Student: Which surface does this nanobody cover on its target, a rhodanese domain-containing protein from Sphingobacteriales?

The target sequence is MKTIVVDVRTTDEFNLDGHAEGSVNYPLDKIENYIDSLRQFDKVILVCRSGNRANIARSILLQAGISNIENQGAWQNVSMN

The starting nanobody is QLQLVESGGGLVQAGGSLRLSCTASGSAILMGWFRQGPGKEREFVASIFVRSGSTYYADSVKGRFTISRDNAKNTLYLQMNSLKSEDTAVYYCAADTSELSSYDGLHWGKGTRVTVSS

The predicted pose of the binder on its target:
Amino acid sequence: MKTIVVDVRTTDEFNLDGHAEGSVNYPLDKIENYIDSLRQFDKVILVCRSGNRANIARSILLQAGISNIENQGAWQNVSMN
Amino acid sequence: QLQLVESGGGLVQAGGSLRLSCTASGSAILMGWFRQGPGKEREFVASIFVRSGSTYYADSVKGRFTISRDNAKNTLYLQMNSLKSEDTAVYYCAADTSELSSYDGLHWGKGTRVTVSS
């Protein structure tokens, strides 16, 4: 099972405020650029600061046909196992 | 810095229609609508990318609501058709400008109340 954790915060937030170990930064305003690469994963976990940006990203990915998505809210609360 | 002003909320009967507007004072990359019903958490409704015009909807509103933008007026719209009592909520305009503005990285309007009576 191939899982990716996608942090949709800005690059500055990701690099300067910290991020979950092993997460990748695909900012919300550019998330459409990563849809094809995300199709490779069995599960996509979305995080941001509060969950609101991740909800927008979830809608984008669902409409693109990516079905196994979980919004885990704040990046500090992410659970991979 | 970015100010978002919603309007168009009100009382409407089930099955009716309502159009919400949100005027932005500056540039955004992505704009959208969230809503918060009584005793519920704020939930995503719809979004639109300003440049591409790509639109995205929550399942609960797909086919009934249409998001759009007038770029010249810097105004976001939400056309709400076939309204149900479950659509009763305060509707918030939100924008992503790639700059931090609030604790969650989105700019928010004050909200406009929609009440759907049966």
């Amino acid at each position: 099972m191939k899982t990716i954790v996608v942090d949709v915060r800005t690059t500055d937030e990701f690099n300067l405020d910290g991020h979950a170990e092993g997460s990748v930064n695909y900012p919300l305003d550019k998330i459409e650029n990563y849809i094809d690469s995300l199709r490779q994963f069995d599960k996509v976990i979305l995080v941001c600061r509060s969950g609101n940006r991740a909800n927008i990203a979830r809608s984008i990915l669902l409409q693109a046909g990516i079905s196994n998505i979980e919004n885990q809210g704040a990046w500090q609360n992410v659970s991979m196992n | 810095q970015l100010q978002l002003v919603e309007s168009g909320g009100g009382l409407v009967q089930a099955g009716g229609s309502l159009r919400l507007s949100c005027t932005a004072s500056g540039s955004a990359i992505l704009m959208g609508w969230f809503r918060q019903g009584p005793g519920k958490e704020r939930e995503f409704v719809a979004s639109i990318f300003v440049r591409s015009g790509s639109t995205y909807y929550a399942d609960s509103v797909k086919g009934r609501f249409t998001i759009s933008r007038d770029n010249a007026k810097n105004t976001l719209y939400l056309q709400m058709n076939s309204l149900k009592s479950e659509d009763t909520a305060v509707y918030y305009c939100a924008a992503d400008t790639s700059e931090l503005s609030s604790y969650d990285g989105l700019h928010w309007g004050k909200g406009t109340r929609v009440t759907v009576s049966s």

Tutor: It covers helices and loops where the target's hydrophobic Leu28, Ile56 and Ile60 lie among acidic Asp29 and Glu32 and polar Asn52 and Gln63. Numbering is sequential along each chain, not by an antibody scheme. Every structure and outcome here is computed rather than measured.

Student: The binder's Ser52 grazes target Glu32. What does asparagine in its place do to affinity?

Tutor: It reduces predicted affinity, so serine stays. Asparagine gains a hydrogen bond to Glu32, so the contacts don't explain the loss.

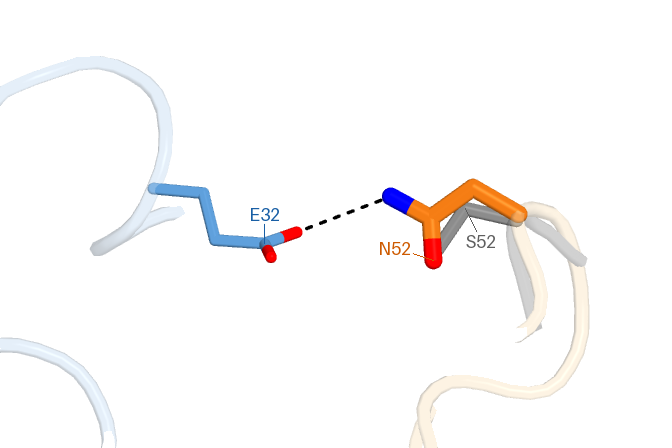
Asparagine in place of Ser52 near target Glu32, with the old side chain gray, the new orange and target residues blue. In every panel, a dashed line is a polar contact in that particular model; the description keeps to bonds found in a majority of the models.

Student: Ile29 packs against target Asp29, whose negative charge lies near the binder's Asp96. Tell me if histidine in place of Ile29, with glutamate in place of Asp96, compromises binding.

Tutor: It strengthens predicted binding, making this mutant the best design so far. His29 still meets Asp29, while Glu96 keeps the like charge but reaches target Leu28. That packing may help, though neither swap is isolated.

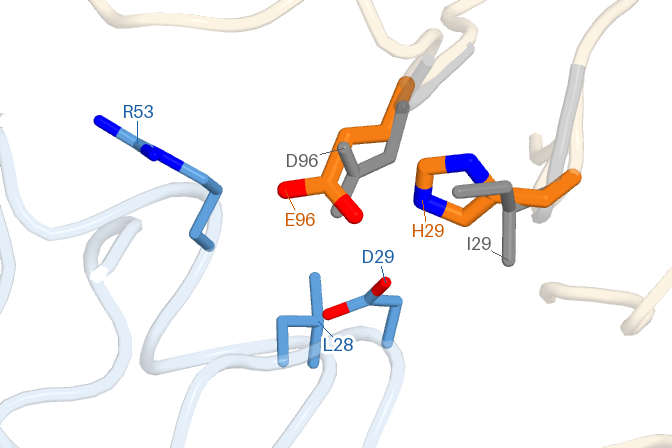
Glu96 and His29, with target Leu28, Asp29 and Arg53.

Student: Leu30 touches target Leu28 and Ile56, and Leu100 touches target Thr10 and Glu13. How do tryptophan in place of Leu30 and glutamine in place of Leu100 alter recognition?

Tutor: Modelled recognition worsens greatly. Trp30 keeps only Ile56, and Gln100 just brushes Glu13, so lost packing may be responsible.

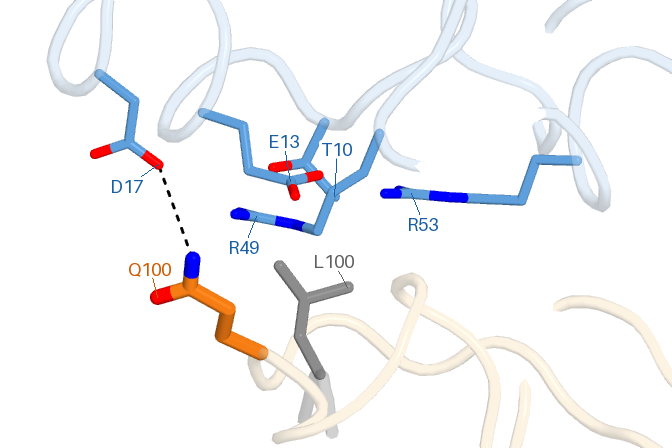
Glutamine in place of Leu100, with target Thr10, Glu13, Asp17, Arg49 and Arg53.

Student: Suppose the binder reverts to Ile29 and Asp96, with asparagine in place of Arg51, which has no steady contact, and phenylalanine in place of Leu106, which touches target Asn52 and Arg53. Would binding strengthen?

Tutor: No, it is predicted to weaken sharply. The binder has no reliable placement, so contacts cannot assign blame.

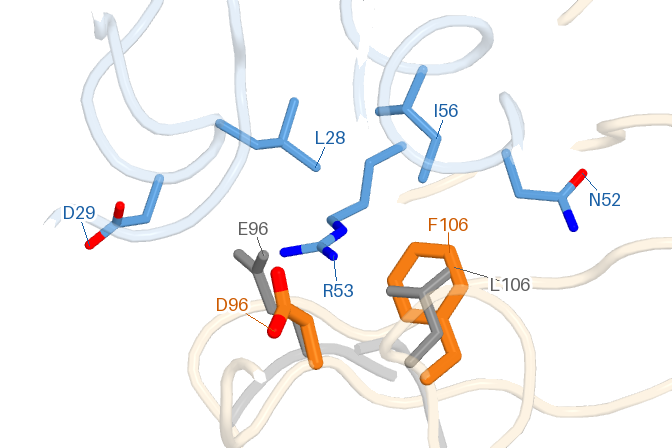
Phe106 and Asp96, with target Leu28, Asp29, Asn52, Arg53 and Ile56.

Student: Tyr56 hydrogen-bonds to target Glu32 and touches Ser59, Ile60 and Gln63, while the binder's Asp104 bonds to target Ser50, Asn52 and Arg53. What do aspartate in place of Tyr56, methionine in place of both Glu96 and Asp104, and isoleucine in place of Leu100 do to affinity?

Tutor: Predicted affinity plunges, and the pose is uncertain. Removing two hydrogen-bonding side chains is a plausible cause.

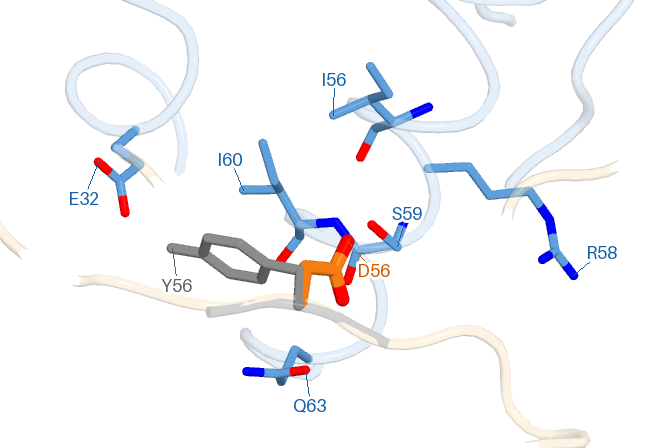
Aspartate in place of Tyr56, overlaid on the earlier pose, with target Glu32, Ile56, Arg58, Ser59, Ile60 and Gln63.

Student: Tell me if methionine in place of Leu100, against target Thr10 and Glu13, compromises binding.

Tutor: No, predicted binding is about the same, and leucine stays. Methionine keeps only Glu13, suggesting the Thr10 contact matters little.

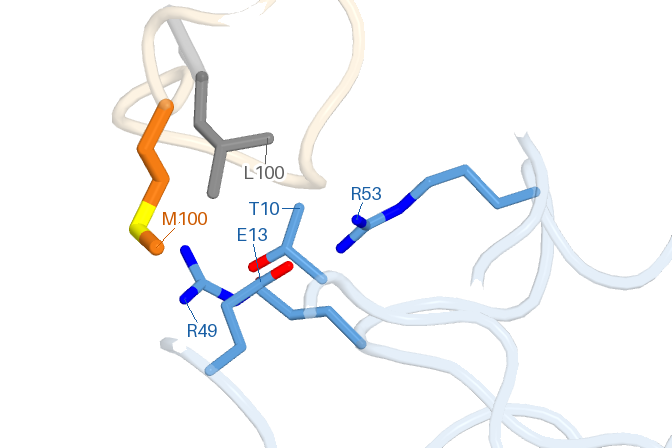
Methionine in place of Leu100, with target Thr10, Glu13, Arg49 and Arg53.

Student: How does leucine in place of Glu96, which touches target Leu28 near Asp29, alter recognition?

Tutor: Modelled recognition improves, and this becomes the best design so far. Leucine packs against both residues, probably relieving charge repulsion while suiting hydrophobic Leu28.

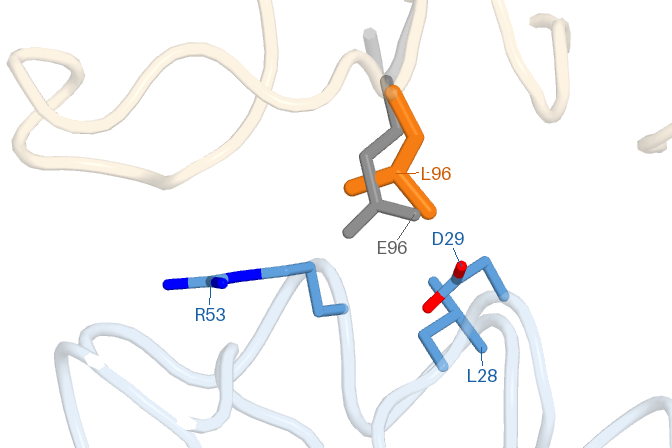
Leucine in place of Glu96, with target Leu28, Asp29 and Arg53.

Student: With tyrosine in place of Asp104, now bonded to target Asn52 and Arg53, would binding get stronger?

Tutor: No, predicted binding weakens greatly. Tyrosine loses those bonds and only skims target Thr10 and Glu13. The site seems to need a small hydrogen-bond acceptor.

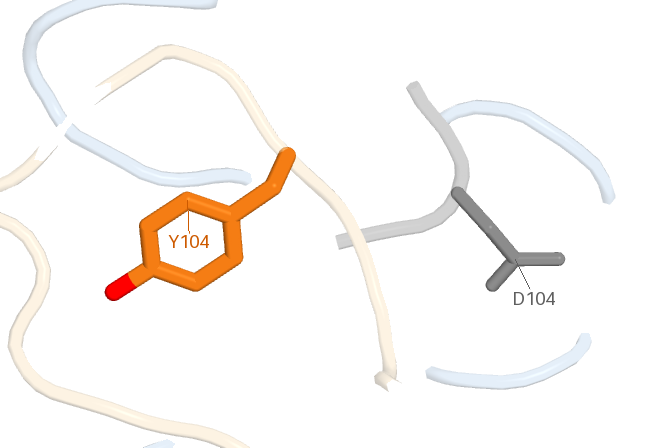
Tyrosine in place of Asp104, with the old binder overlaid on the new pose.

Student: Leu30 now touches target Ile56, and Phe49 covers target Asp29, Glu32 and Ile60. What do tyrosine in place of Leu30 and asparagine in place of Phe49 do to affinity?

Tutor: They greatly reduce computed affinity. Both hydrogen-bond to Glu32, and Tyr30 shifts onto Asp29 and Ile60, but the new bonds apparently cannot replace the original hydrophobic packing.

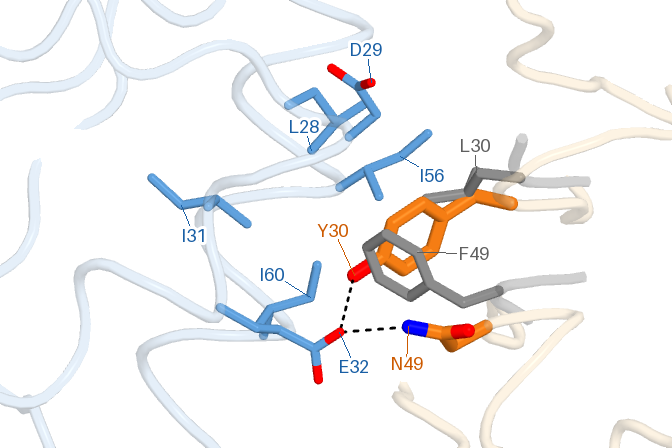
Tyr30 and Asn49, with target Leu28, Asp29, Ile31, Glu32, Ile56 and Ile60.

Student: Tell me if tyrosine alone in place of that Phe49 compromises binding.

Tutor: Yes, predicted binding suffers. Tyrosine keeps the packing and adds a hydrogen bond to target Leu28's backbone. The contacts don't explain this; perhaps burying the hydroxyl is costly.

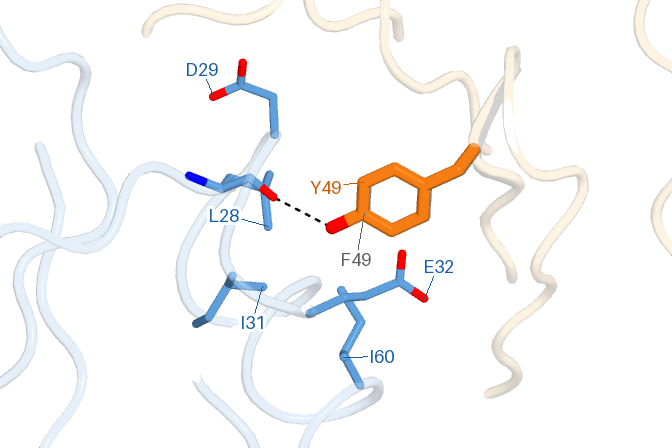
Tyrosine in place of Phe49, with target Leu28, Asp29, Ile31, Glu32 and Ile60.

Student: Thr55 makes a backbone hydrogen bond with target Gln63, Gly105 grazes target Arg53, and Leu106 touches target Asn52, Arg53 and Ile56. How does recognition change with leucine in place of Thr55, isoleucine in place of Tyr56, tryptophan in place of Gly105 and glutamate in place of Leu106?

Tutor: Modelled recognition is far worse, with no dependable pose. Losing an aromatic ring and putting charge beside target Ile56 could both contribute.

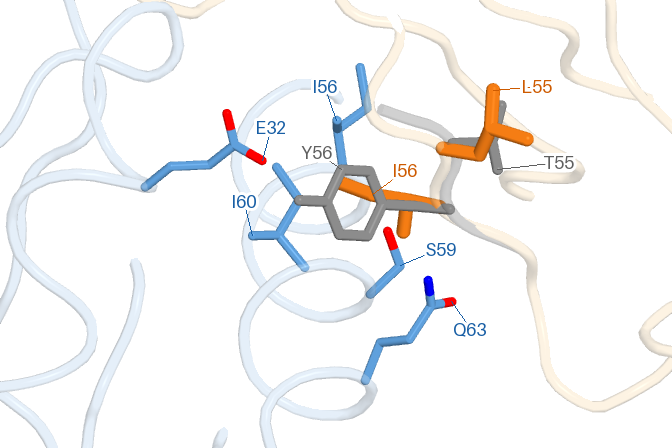
Ile56 and Leu55, overlaid on the earlier pose, with target Glu32, Ile56, Ser59, Ile60 and Gln63.

Student: At two of those sites, would alanine in place of Tyr56 and lysine in place of Leu106 strengthen binding?

Tutor: No, expected binding is much weaker, and the placement is unresolved. Both original side chains probably supply important packing, though their shares are unknown.

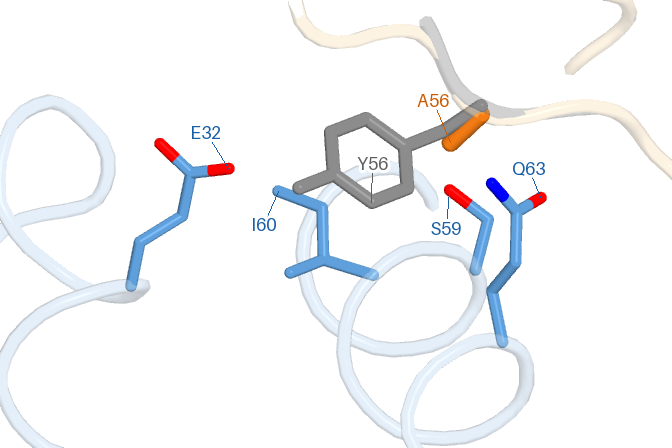
Alanine in place of Tyr56, overlaid on the earlier pose, with target Glu32, Ser59, Ile60 and Gln63.

Student: What happens to affinity with tyrosine in place of Leu30, against target Ile56, and isoleucine in place of Gly105, beside target Arg53?

Tutor: Predicted affinity falls steeply, and no convincing pose emerges. Either larger side chain might crowd the interface.

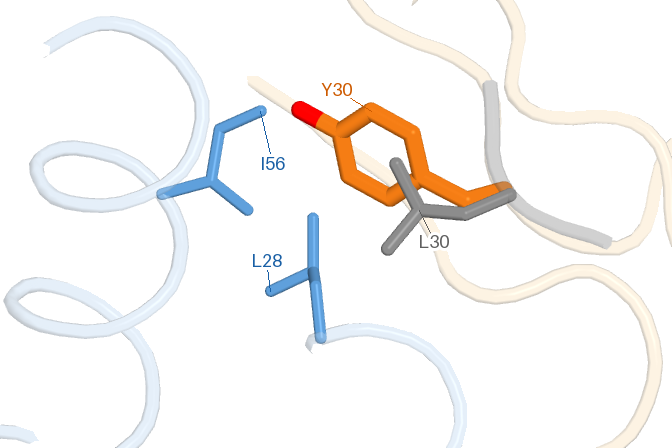
Tyrosine in place of Leu30, with target Leu28 and Ile56.

Student: Phe49 and Tyr56 both touch target Glu32 and Ile60. Tell me if leucine in place of Phe49, with phenylalanine in place of Tyr56, compromises binding.

Tutor: Yes, severely, in the prediction. Leu49 keeps only Glu32, while Phe56 loses Glu32 but retains its other packing. Both the ring at 49 and the hydroxyl at 56 may matter.

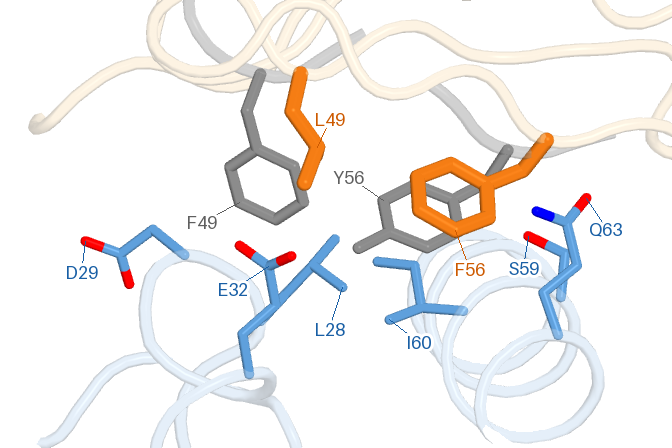
Phe56 and Leu49, with target Leu28, Asp29, Glu32, Ser59, Ile60 and Gln63.

Student: How does lysine in place of Ser98, which has no steady target contact, alter recognition?

Tutor: Modelled recognition is essentially unchanged, so this mutant is set aside. Lysine finds no steady partner either, which probably explains it.

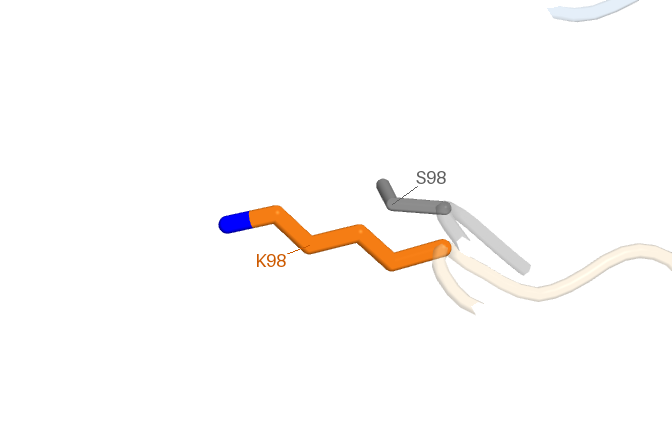
Lysine in place of the binder's Ser98.

Student: His29 touches target Asp29, Ser54 hydrogen-bonds to target Glu32, and Tyr103 rests against target Arg49. Would binding strengthen with lysine in place of both His29 and Ser98, arginine in place of Ser54 and aspartate in place of Tyr103?

Tutor: Yes, predicted binding strengthens, and all four swaps enter the best design so far. Lys29 forms a salt bridge with Asp29, Arg54 forms one with Glu32, and Asp103 makes a backbone hydrogen bond with Arg49. Complementary charge likely helps, but no single swap can take the credit.

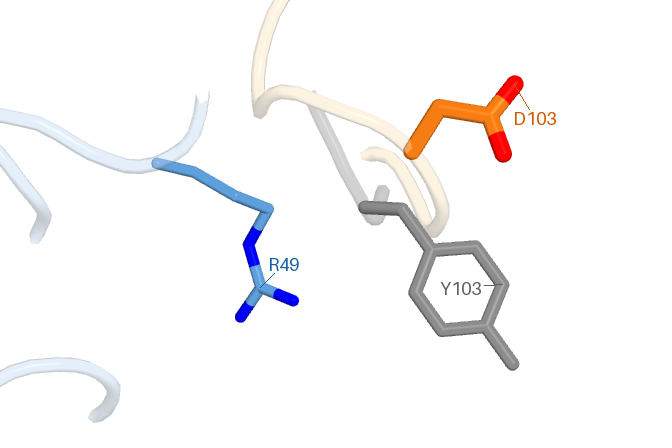
Aspartate in place of Tyr103, with target Arg49.

Student: What does tryptophan in place of Leu96, against target Leu28 and Asp29, do to affinity?

Tutor: It sharply reduces predicted affinity and leaves the pose uncertain. The double ring is probably too bulky where leucine fits.

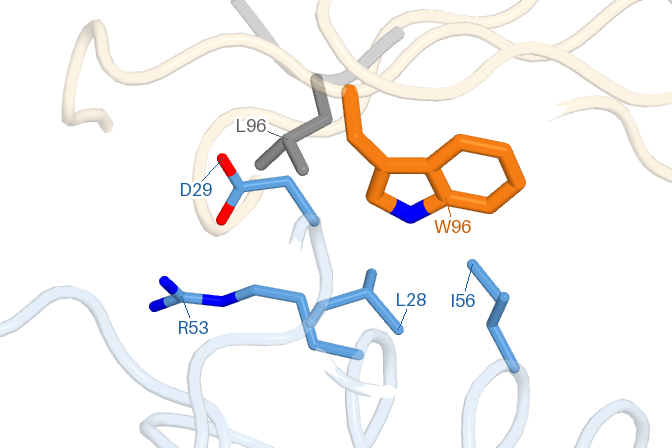
Tryptophan in place of Leu96, with target Leu28, Asp29, Arg53 and Ile56.

Student: Take isoleucine in place of Lys29 and aspartate in place of Leu96, both at target Asp29, lysine in place of Asp103, at target Arg49, and phenylalanine in place of Leu106, at target Asn52, Arg53 and Ile56. Tell me if that compromises binding.

Tutor: Yes, predicted binding is badly compromised, with no trustworthy placement. A lost salt bridge and like charges facing Asp29 and Arg49 are plausible causes.

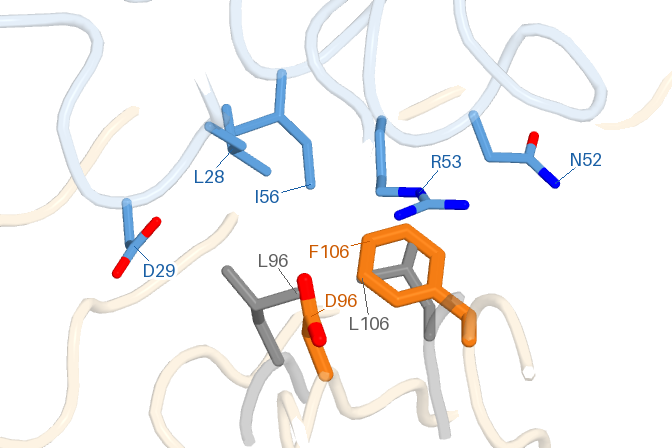
Phe106 and Asp96, with target Leu28, Asp29, Asn52, Arg53 and Ile56.

Student: How does arginine in place of Glu99, which lacks a steady target contact, alter recognition?

Tutor: Modelled recognition is about the same, so glutamate stays. Arginine also lacks a partner, suggesting charge matters little here.

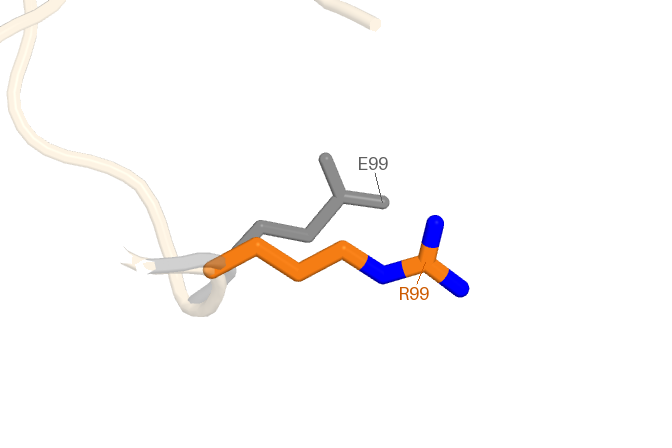
Arginine in place of the binder's Glu99.

Student: Which design ranks best overall?

Tutor: The one carrying Lys29, Arg54, Leu96, Lys98 and Asp103. It is predicted to bind far better than the start, with a confidently modelled interface.

Its sequence is QLQLVESGGGLVQAGGSLRLSCTASGSAKLMGWFRQGPGKEREFVASIFVRSGRTYYADSVKGRFTISRDNAKNTLYLQMNSLKSEDTAVYYCAALTKELSSDDGLHWGKGTRVTVSS

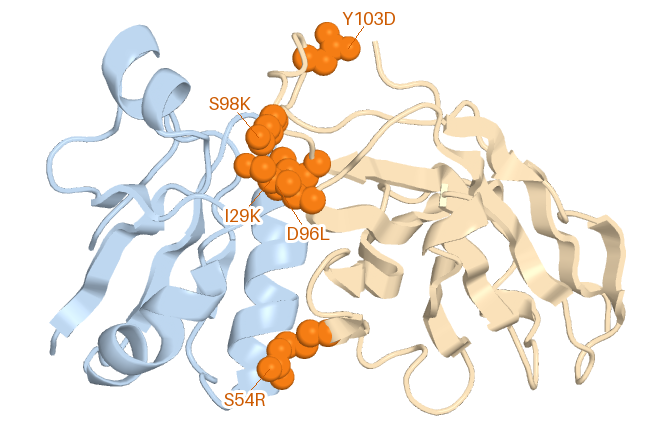
The final complex, target pale blue and binder pale orange, with side chains that differ from the start as orange spheres.

Student: What does this target want from a binder?

Tutor: The predictions favor hydrophobic packing of the right size: Leu30, Phe49, Leu96 and Leu106 over target Leu28, Ile56 and Ile60. The binder's Phe34, Phe44 and Trp108 also pack at the interface, though no mutant probes them.

Around that core, they favor Tyr56 hydrogen-bonding to target Glu32, and Asp104 to target Ser50, Asn52 and Arg53. As a group, they also favor positive side chains at 29 and 54, facing target Asp29 and Glu32, with aspartate at 103 by target Arg49.

They disfavor an acid or tryptophan at binder position 96, tyrosine at 49 or 104, and asparagine at 52. Large rings at 30 and charges at 106 fare poorly too, though these appear only alongside other swaps.